The target was an ABM domain-containing protein from Micromonospora.

Target sequence: MSVITLTQFTIEPGVAGALRTRHTELVAAIRSATPGLVEARLGSVDEQTWVGIWRWDCAEHLQAARRIAPDLPETAAAFSLARAITADDVAVVDEH

Starting antibody Fv, numbered sequentially along each chain: VH: QVQLQESGPGLVKPSETLSLTCTVSGGFISRYLFTWIRQPPGKGLEWIGYINLDGSTNYNPSLKSRVTISVDTSKSQFSLKLSSVTAADTAVYYCATARNLGIFPLYALDVWGHGTTVTVSS VL: DIQMTQSPSSVSASVGDRVTITCRASQGVSWYLAWYQQKPGKAPKLLIYAANFLQSGVPSRFSGSGSGTDFTLTISSLQPEDFATYYCQQNRKYPWTFGQGTKVEIK

Folding the sequences together gives this model.
């Protein structure tokens, strides 16, 4: 069963370009280290509110990524740009 | 935002089973870990364990032989059973939600119940 | 188990003072560190998550710093409502463990 992780970043608008770059680098680092990240999107709600929308092929691969992600320098680089972070895991129960 | 309320007997006899329920209300419930923590009188906090909505659990090894945490999603409740209690199990018991705060497991205990005092005494 | 050691055990300070509380982990916990405030007779309240992120609704006079094994909670200008006990907590490894607490008293 696939899982979507939603990560909301609250940032100062002046760092949006850096956030986009570091999100790209983080996605590459995660994919290099562990399998199962099917899609990774970064969206903007407004100039301060950005949402990473990552789809994992199964919960086990997400958990494996979670064991290693804290030790990747790309993780700290992306998250250090935010003033606040919130997150949710979403089980995909229907898709078309 | 979710709200949590503990309930159960305040007095338990030694060697019996402590049984508590946490009722979850309000807010949108997503991928939460439902957690029990205790605090003996005048002392610090001890993590007891958690349950996921899928029923999987993780317990403090110091308590694992005596602890059962369960969830009833139809009643929006989760429970704690602690068997073979002694005076050392006297404490305030809290339920709390542990939310993932990122794409990696940055769990934080962001919503707490009010706590319920359990005294183990003959 | 990862032991969390807080310093000092207690502090007396005046309104307006800068207060610093430290927390040391016996093993590295990366960013997996939270800070809680507990007032007498109340449940703990989350202040700081992931070492340095301020929880929504928490005053900006609170800040966290550190990573790995050494962490600090700072109250930049102590207010009367900050009288409480403060706990650090790691969630890098099971069991999740708390520091023994630091009591902040306002004179």

All structures and effects on binding described here were computed, and none was tested experimentally.

The first round made heavy-chain S30D/G102F, and predicted binding dropped. These substitutions put a charge in CDR-H1 and a large ring in CDR-H3. Neither the variant nor the starting design could be placed reliably on the target, so contacts offered no explanation.

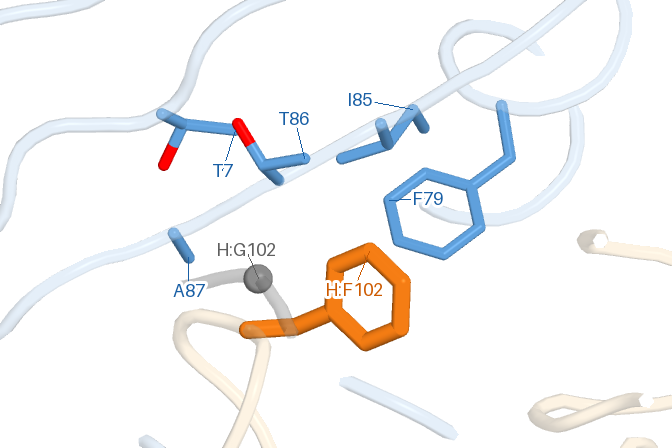
Heavy-chain G102F with target Thr7, Phe79 and Ile85 to Ala87; in close-ups the old side chain is gray, the new one orange and the target's residues blue. In every panel, a dashed line is a polar contact in that particular model; the text follows the consensus of the predictions, so the two can differ.

With heavy-chain L101R and light-chain S30I in place, the target was modeled as engaged about as well as by the starting design. Adding a positive charge to CDR-H3 and a hydrophobic group to CDR-L1 left the pose uncertain, and neither was kept.

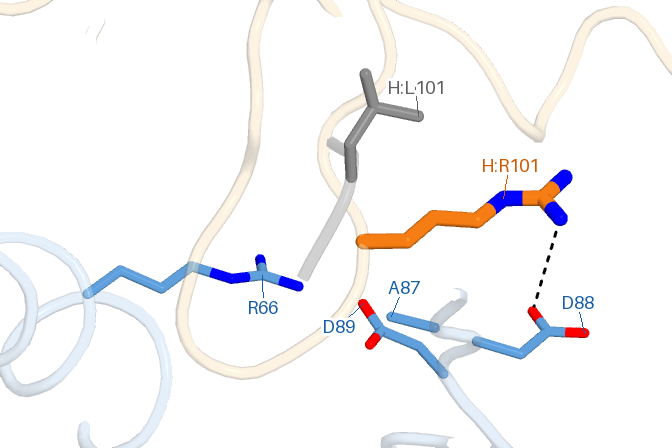
Heavy-chain L101R with target Arg66 and Ala87 to Asp89, the old binder laid onto the new pose.

Given heavy-chain G102E and light-chain S30T, the variant was expected to fall short of the starting design. Glycine had again been exchanged for a larger residue, but without a dependable pose the loss could not be traced.

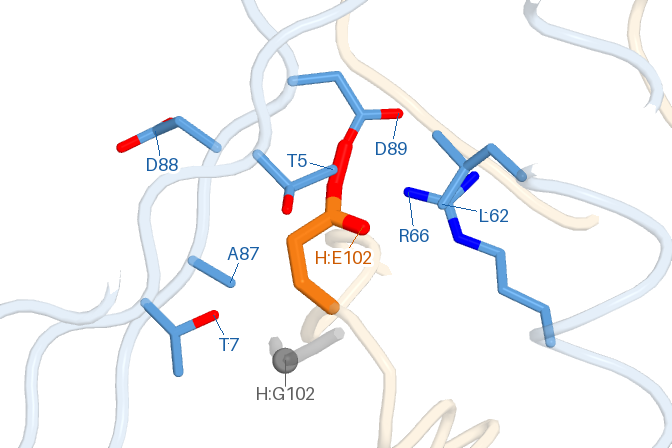
Heavy-chain G102E with target Thr5, Thr7, Arg66 and Asp89.

Round four combined heavy-chain R31K with light-chain R92N, and predicted binding stayed about level. One substitution preserved a positive charge and the other removed one. The pose remained unresolved, and the starting design remained the current lead.

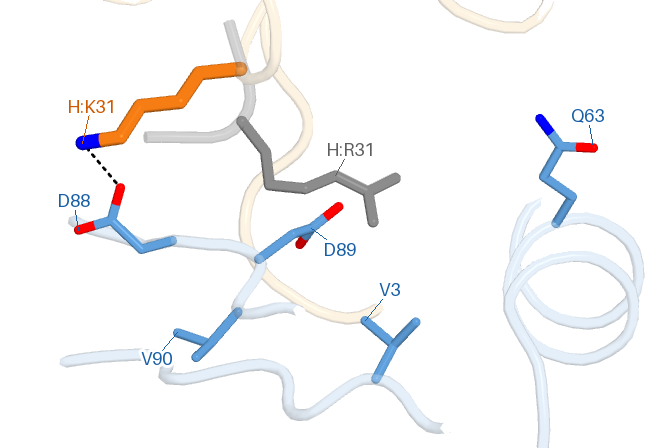
Heavy-chain R31K with target Gln63, Asp88 and Asp89.

With heavy-chain R99E/N100E in place, the target was predicted to be engaged better, and this variant became the current lead. A well-defined pose emerged, in which CDR-H3 Glu100 lay against the target's helical Arg66 and formed a salt bridge that asparagine could not have made. Heavy-chain Glu99 had no consistent target contact. Charge pairing was a plausible source of the gain, although the substitutions were not separated.

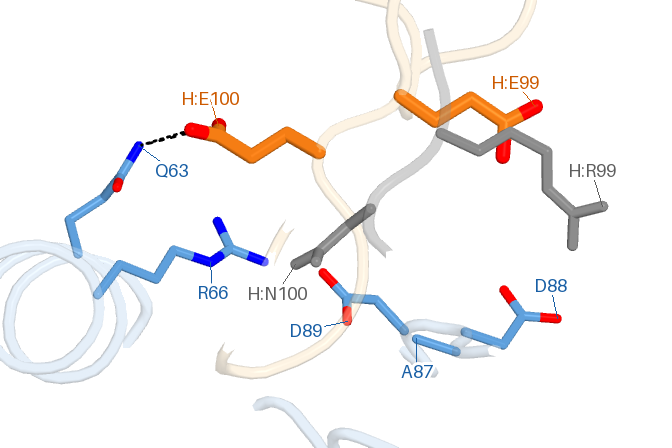
Heavy-chain R99E/N100E with target Gln63, Arg66, Asp88 and Asp89.

Given heavy-chain G102D and light-chain Y32F, the variant was expected to fall far short of the current lead, and its pose became uncertain. Heavy-chain Gly102 had hydrogen-bonded through its backbone to target Arg66 and Asp89, while light-chain Tyr32 had rested on target Pro70. A side chain at the glycine site may have crowded this close approach.

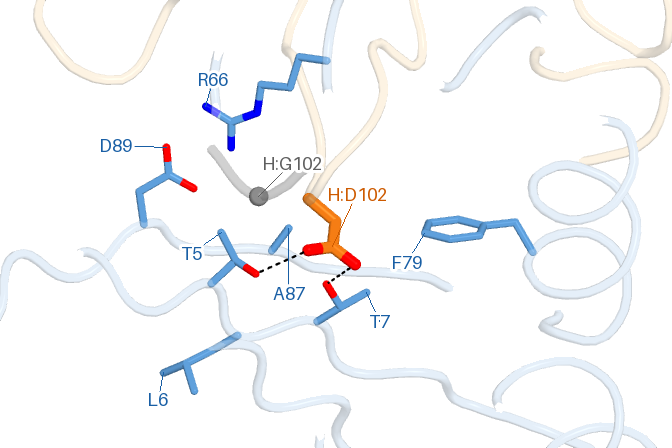
Heavy-chain G102D with target Thr7, Arg66 and Asp89.

Modeled binding dropped sharply with heavy-chain R31E/F104L, and no reliable pose survived. CDR-H3 Phe104 had lain against target Leu26, Ala69, Thr75 and Phe79, a largely nonpolar patch that leucine might have filled less well. Heavy-chain Arg31 had only grazed target Asp88, but glutamate there risked repulsion.

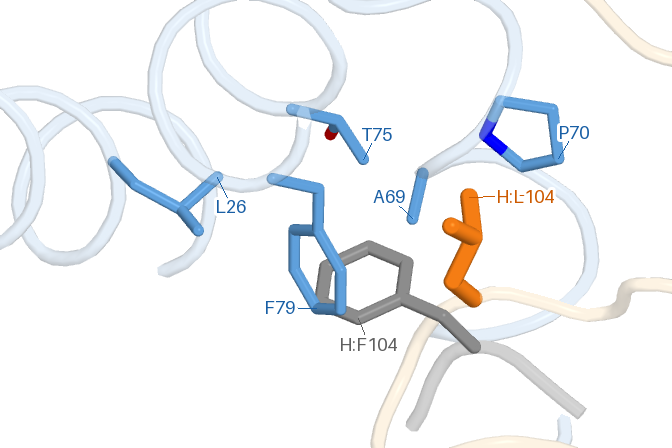
Heavy-chain F104L with target Leu26, Ala69, Thr75 and Phe79.

With heavy-chain D54S/E100Q in place, the target was predicted to be engaged less well than by the current lead, again in an uncertain pose. Asp54 in CDR-H2 had made no lasting contact. The likelier cause was therefore heavy-chain Gln100, which kept glutamate's shape but lacked the charge to pair with target Arg66.

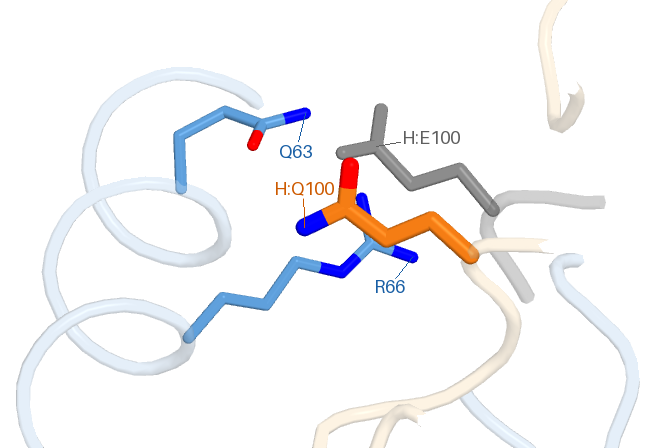
Heavy-chain E100Q with target Gln63 and Arg66.

Given heavy-chain I103V and light-chain N52R, the variant was expected to surpass the current lead by a wide margin, and both substitutions were carried forward. Heavy-chain Val103 retained isoleucine's contacts with target Trp54, Trp56 and Ala65, exchanging target Ile30 and Ala69 for Leu62. Its neighbor Phe104 now also reached target Trp54. In CDR-L2, where Asn52 had found no steady partner, the longer Arg52 hydrogen-bonded to the backbone of target Phe79 and Ala82. Better seating of CDR-H3, the new polar anchor or both could have accounted for the gain.

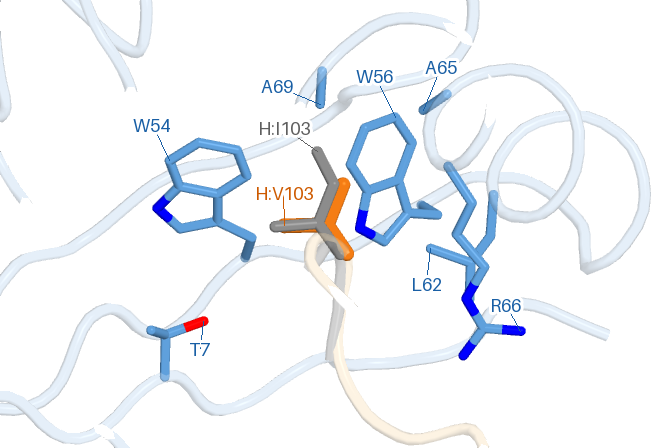
Heavy-chain I103V with target Trp54, Trp56, Leu62, Ala65 and Ala69.

Round ten paired heavy-chain G102N with light-chain F53Y, and predicted binding fell steeply. The pose could no longer be assigned. Light-chain Phe53 had covered target Phe79 and Ala82 through Ile85, where an added hydroxyl might have fitted poorly. However, every variant replacing heavy-chain Gly102 had fared worse, whether the newcomer was aromatic, acidic or polar, which suggested a need for glycine's smallness or flexibility.

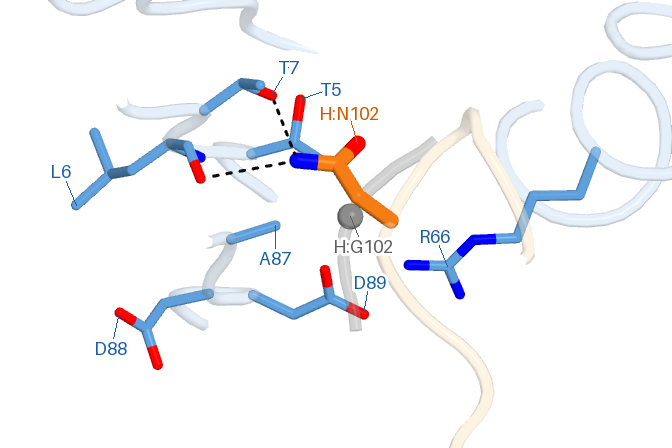
Heavy-chain G102N with target Thr7, Arg66 and Asp89.

With heavy-chain E100H/V103I in place, modeled engagement was far worse than with the current lead. Heavy-chain His100 hydrogen-bonded to target Arg66 but made no salt bridge, and the restored Ile103 returned to target Ile30 and Ala69. The pose shifted: heavy-chain Leu101 left target Asp88 and Asp89, and heavy-chain Gly102 lost its bond to the latter. New contacts, including a salt bridge between heavy-chain Asp54 and target Arg67, apparently did not compensate.

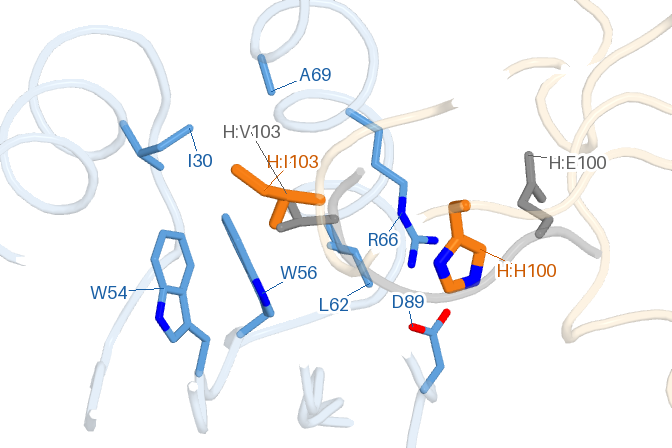
Heavy-chain E100H/V103I with target Ile30, Trp54, Trp56, Arg66 and Ala69.

Given light-chain S30Y/F53L, the variant was expected to bind less well than the current lead. Light-chain Tyr30 pressed against target Pro70 and Asp71, which serine had scarcely reached. Light-chain Leu53 held on to target Arg83 through Ile85 but lost Phe79 and Ala82, suggesting that the ring's breadth mattered more than the added CDR-L1 contact.

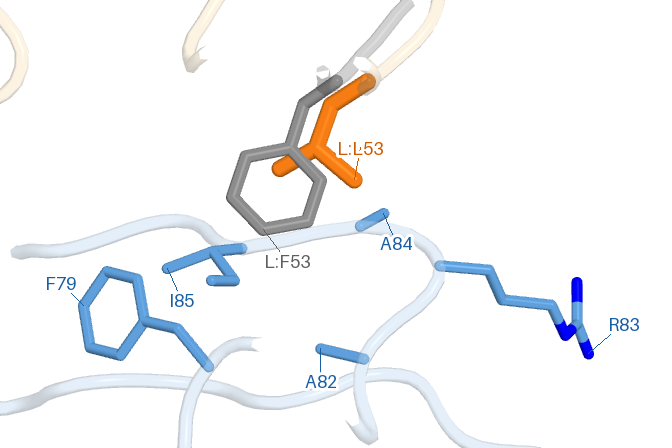
Light-chain F53L with target Phe79 and Ala82 to Ile85.

Predicted binding dropped with light-chain S30N/Y49F. Light-chain Asn30 gained a hydrogen bond to target Asp71, but removing the hydroxyl of framework Tyr49 cost one to the backbone of target Ile85. The bond to the target's strand may have been the more valuable.

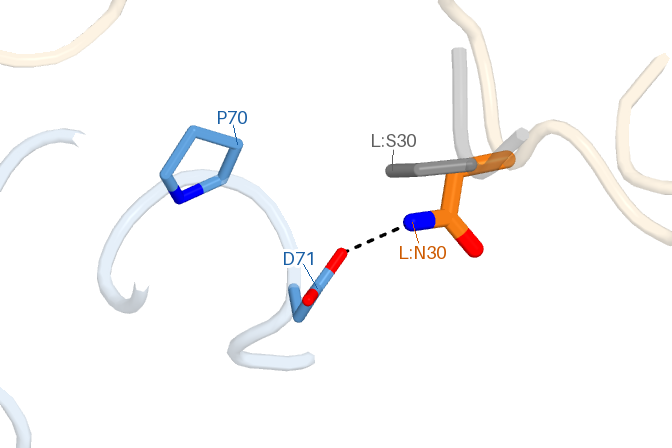
Light-chain S30N with target Pro70 and Asp71.

With light-chain W31Y/Y32L in place, the target was predicted to be engaged far better, and the variant became the current lead. Light-chain Tyr31 kept tryptophan's packing against target Pro70 and Phe79, while giving up target Thr75 and a hydrogen bond to the Pro70 backbone. Light-chain Leu32 still touched that proline. The new contacts appeared on the heavy chain, whose Arg31 formed a salt bridge with target Asp88 as its Pro105 and Leu106 met target Pro70 and Ile85, respectively. A slimmer CDR-L1 may have let the whole Fv settle closer.

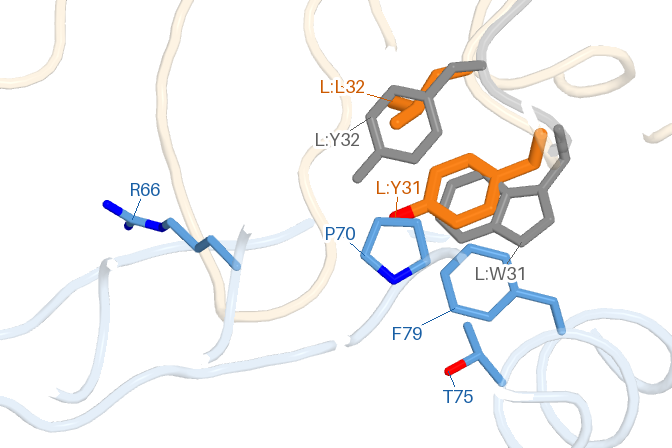
Light-chain W31Y/Y32L with target Arg66, Pro70, Thr75 and Phe79.

Given heavy-chain L106Y and light-chain F53N, the variant was expected to fall well short of the current lead. Heavy-chain Leu106 had packed against target Ile85 and Thr86, whereas tyrosine only brushed target Thr86 and Ala87. Light-chain Asn53 traded packing along the same strand for a hydrogen bond to the target's Ile85 backbone. Light-chain Tyr49 lost its own bond there, and heavy-chain Arg31 and Pro105 lost their salt bridge and proline contact. Disturbing the nonpolar cover of this strand seemed to loosen the wider interface.

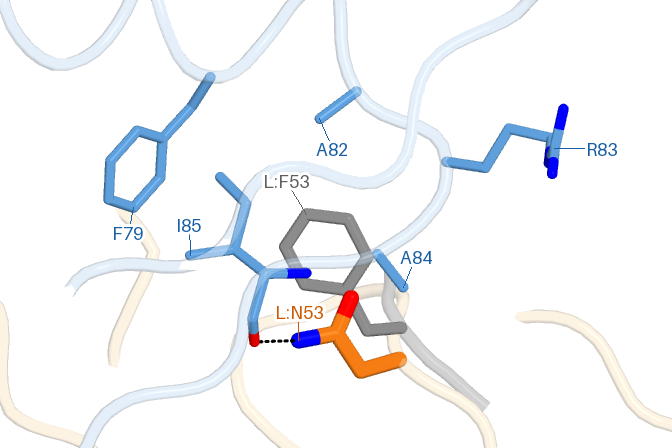
Light-chain F53N with target Phe79 and Ala82 to Ile85.

The best design overall came from round fourteen and carried heavy-chain R99E/N100E/I103V and light-chain W31Y/Y32L/N52R. It had a confidently modeled interface and was predicted to bind far better than the starting design.

Final sequence: VH: QVQLQESGPGLVKPSETLSLTCTVSGGFISRYLFTWIRQPPGKGLEWIGYINLDGSTNYNPSLKSRVTISVDTSKSQFSLKLSSVTAADTAVYYCATAEELGVFPLYALDVWGHGTTVTVSS VL: DIQMTQSPSSVSASVGDRVTITCRASQGVSYLLAWYQQKPGKAPKLLIYAARFLQSGVPSRFSGSGSGTDFTLTISSLQPEDFATYYCQQNRKYPWTFGQGTKVEIK

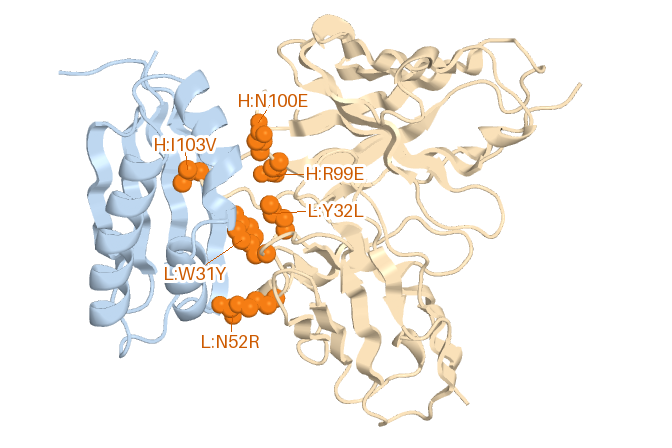
The whole final complex, with the target pale blue, the binder pale orange and side chains that differ from the start as orange spheres.

For this target, the predictions favored a CDR-H3 that bridged helices and strands. Its sequence supplied Glu100 to pair with target Arg66, Gly102 to bond through its backbone to target Arg66 and Asp89, compact Val103 against target Trp54 and Trp56, aromatic Phe104 against target Leu26 and Phe79, and nonpolar Leu106 on target Ile85. Heavy-chain Arg31 added a positive partner for target Asp88.

On the light chain, the models favored the moderately sized Tyr31 and Leu32 around target Pro70, and the Phe53 ring along target Arg83 to Ile85. Tyr49 and Arg52 served as hydrogen-bond partners for the target's backbone, and Arg92 paired with target Asp71.

The predictions argued against giving heavy-chain position 102 a side chain, neutralizing heavy-chain Glu100, replacing either of those phenylalanines, removing the hydroxyl of light-chain Tyr49 or restoring bulk to CDR-L1. Because every substitution was made alongside another, these single-position preferences remained inferences.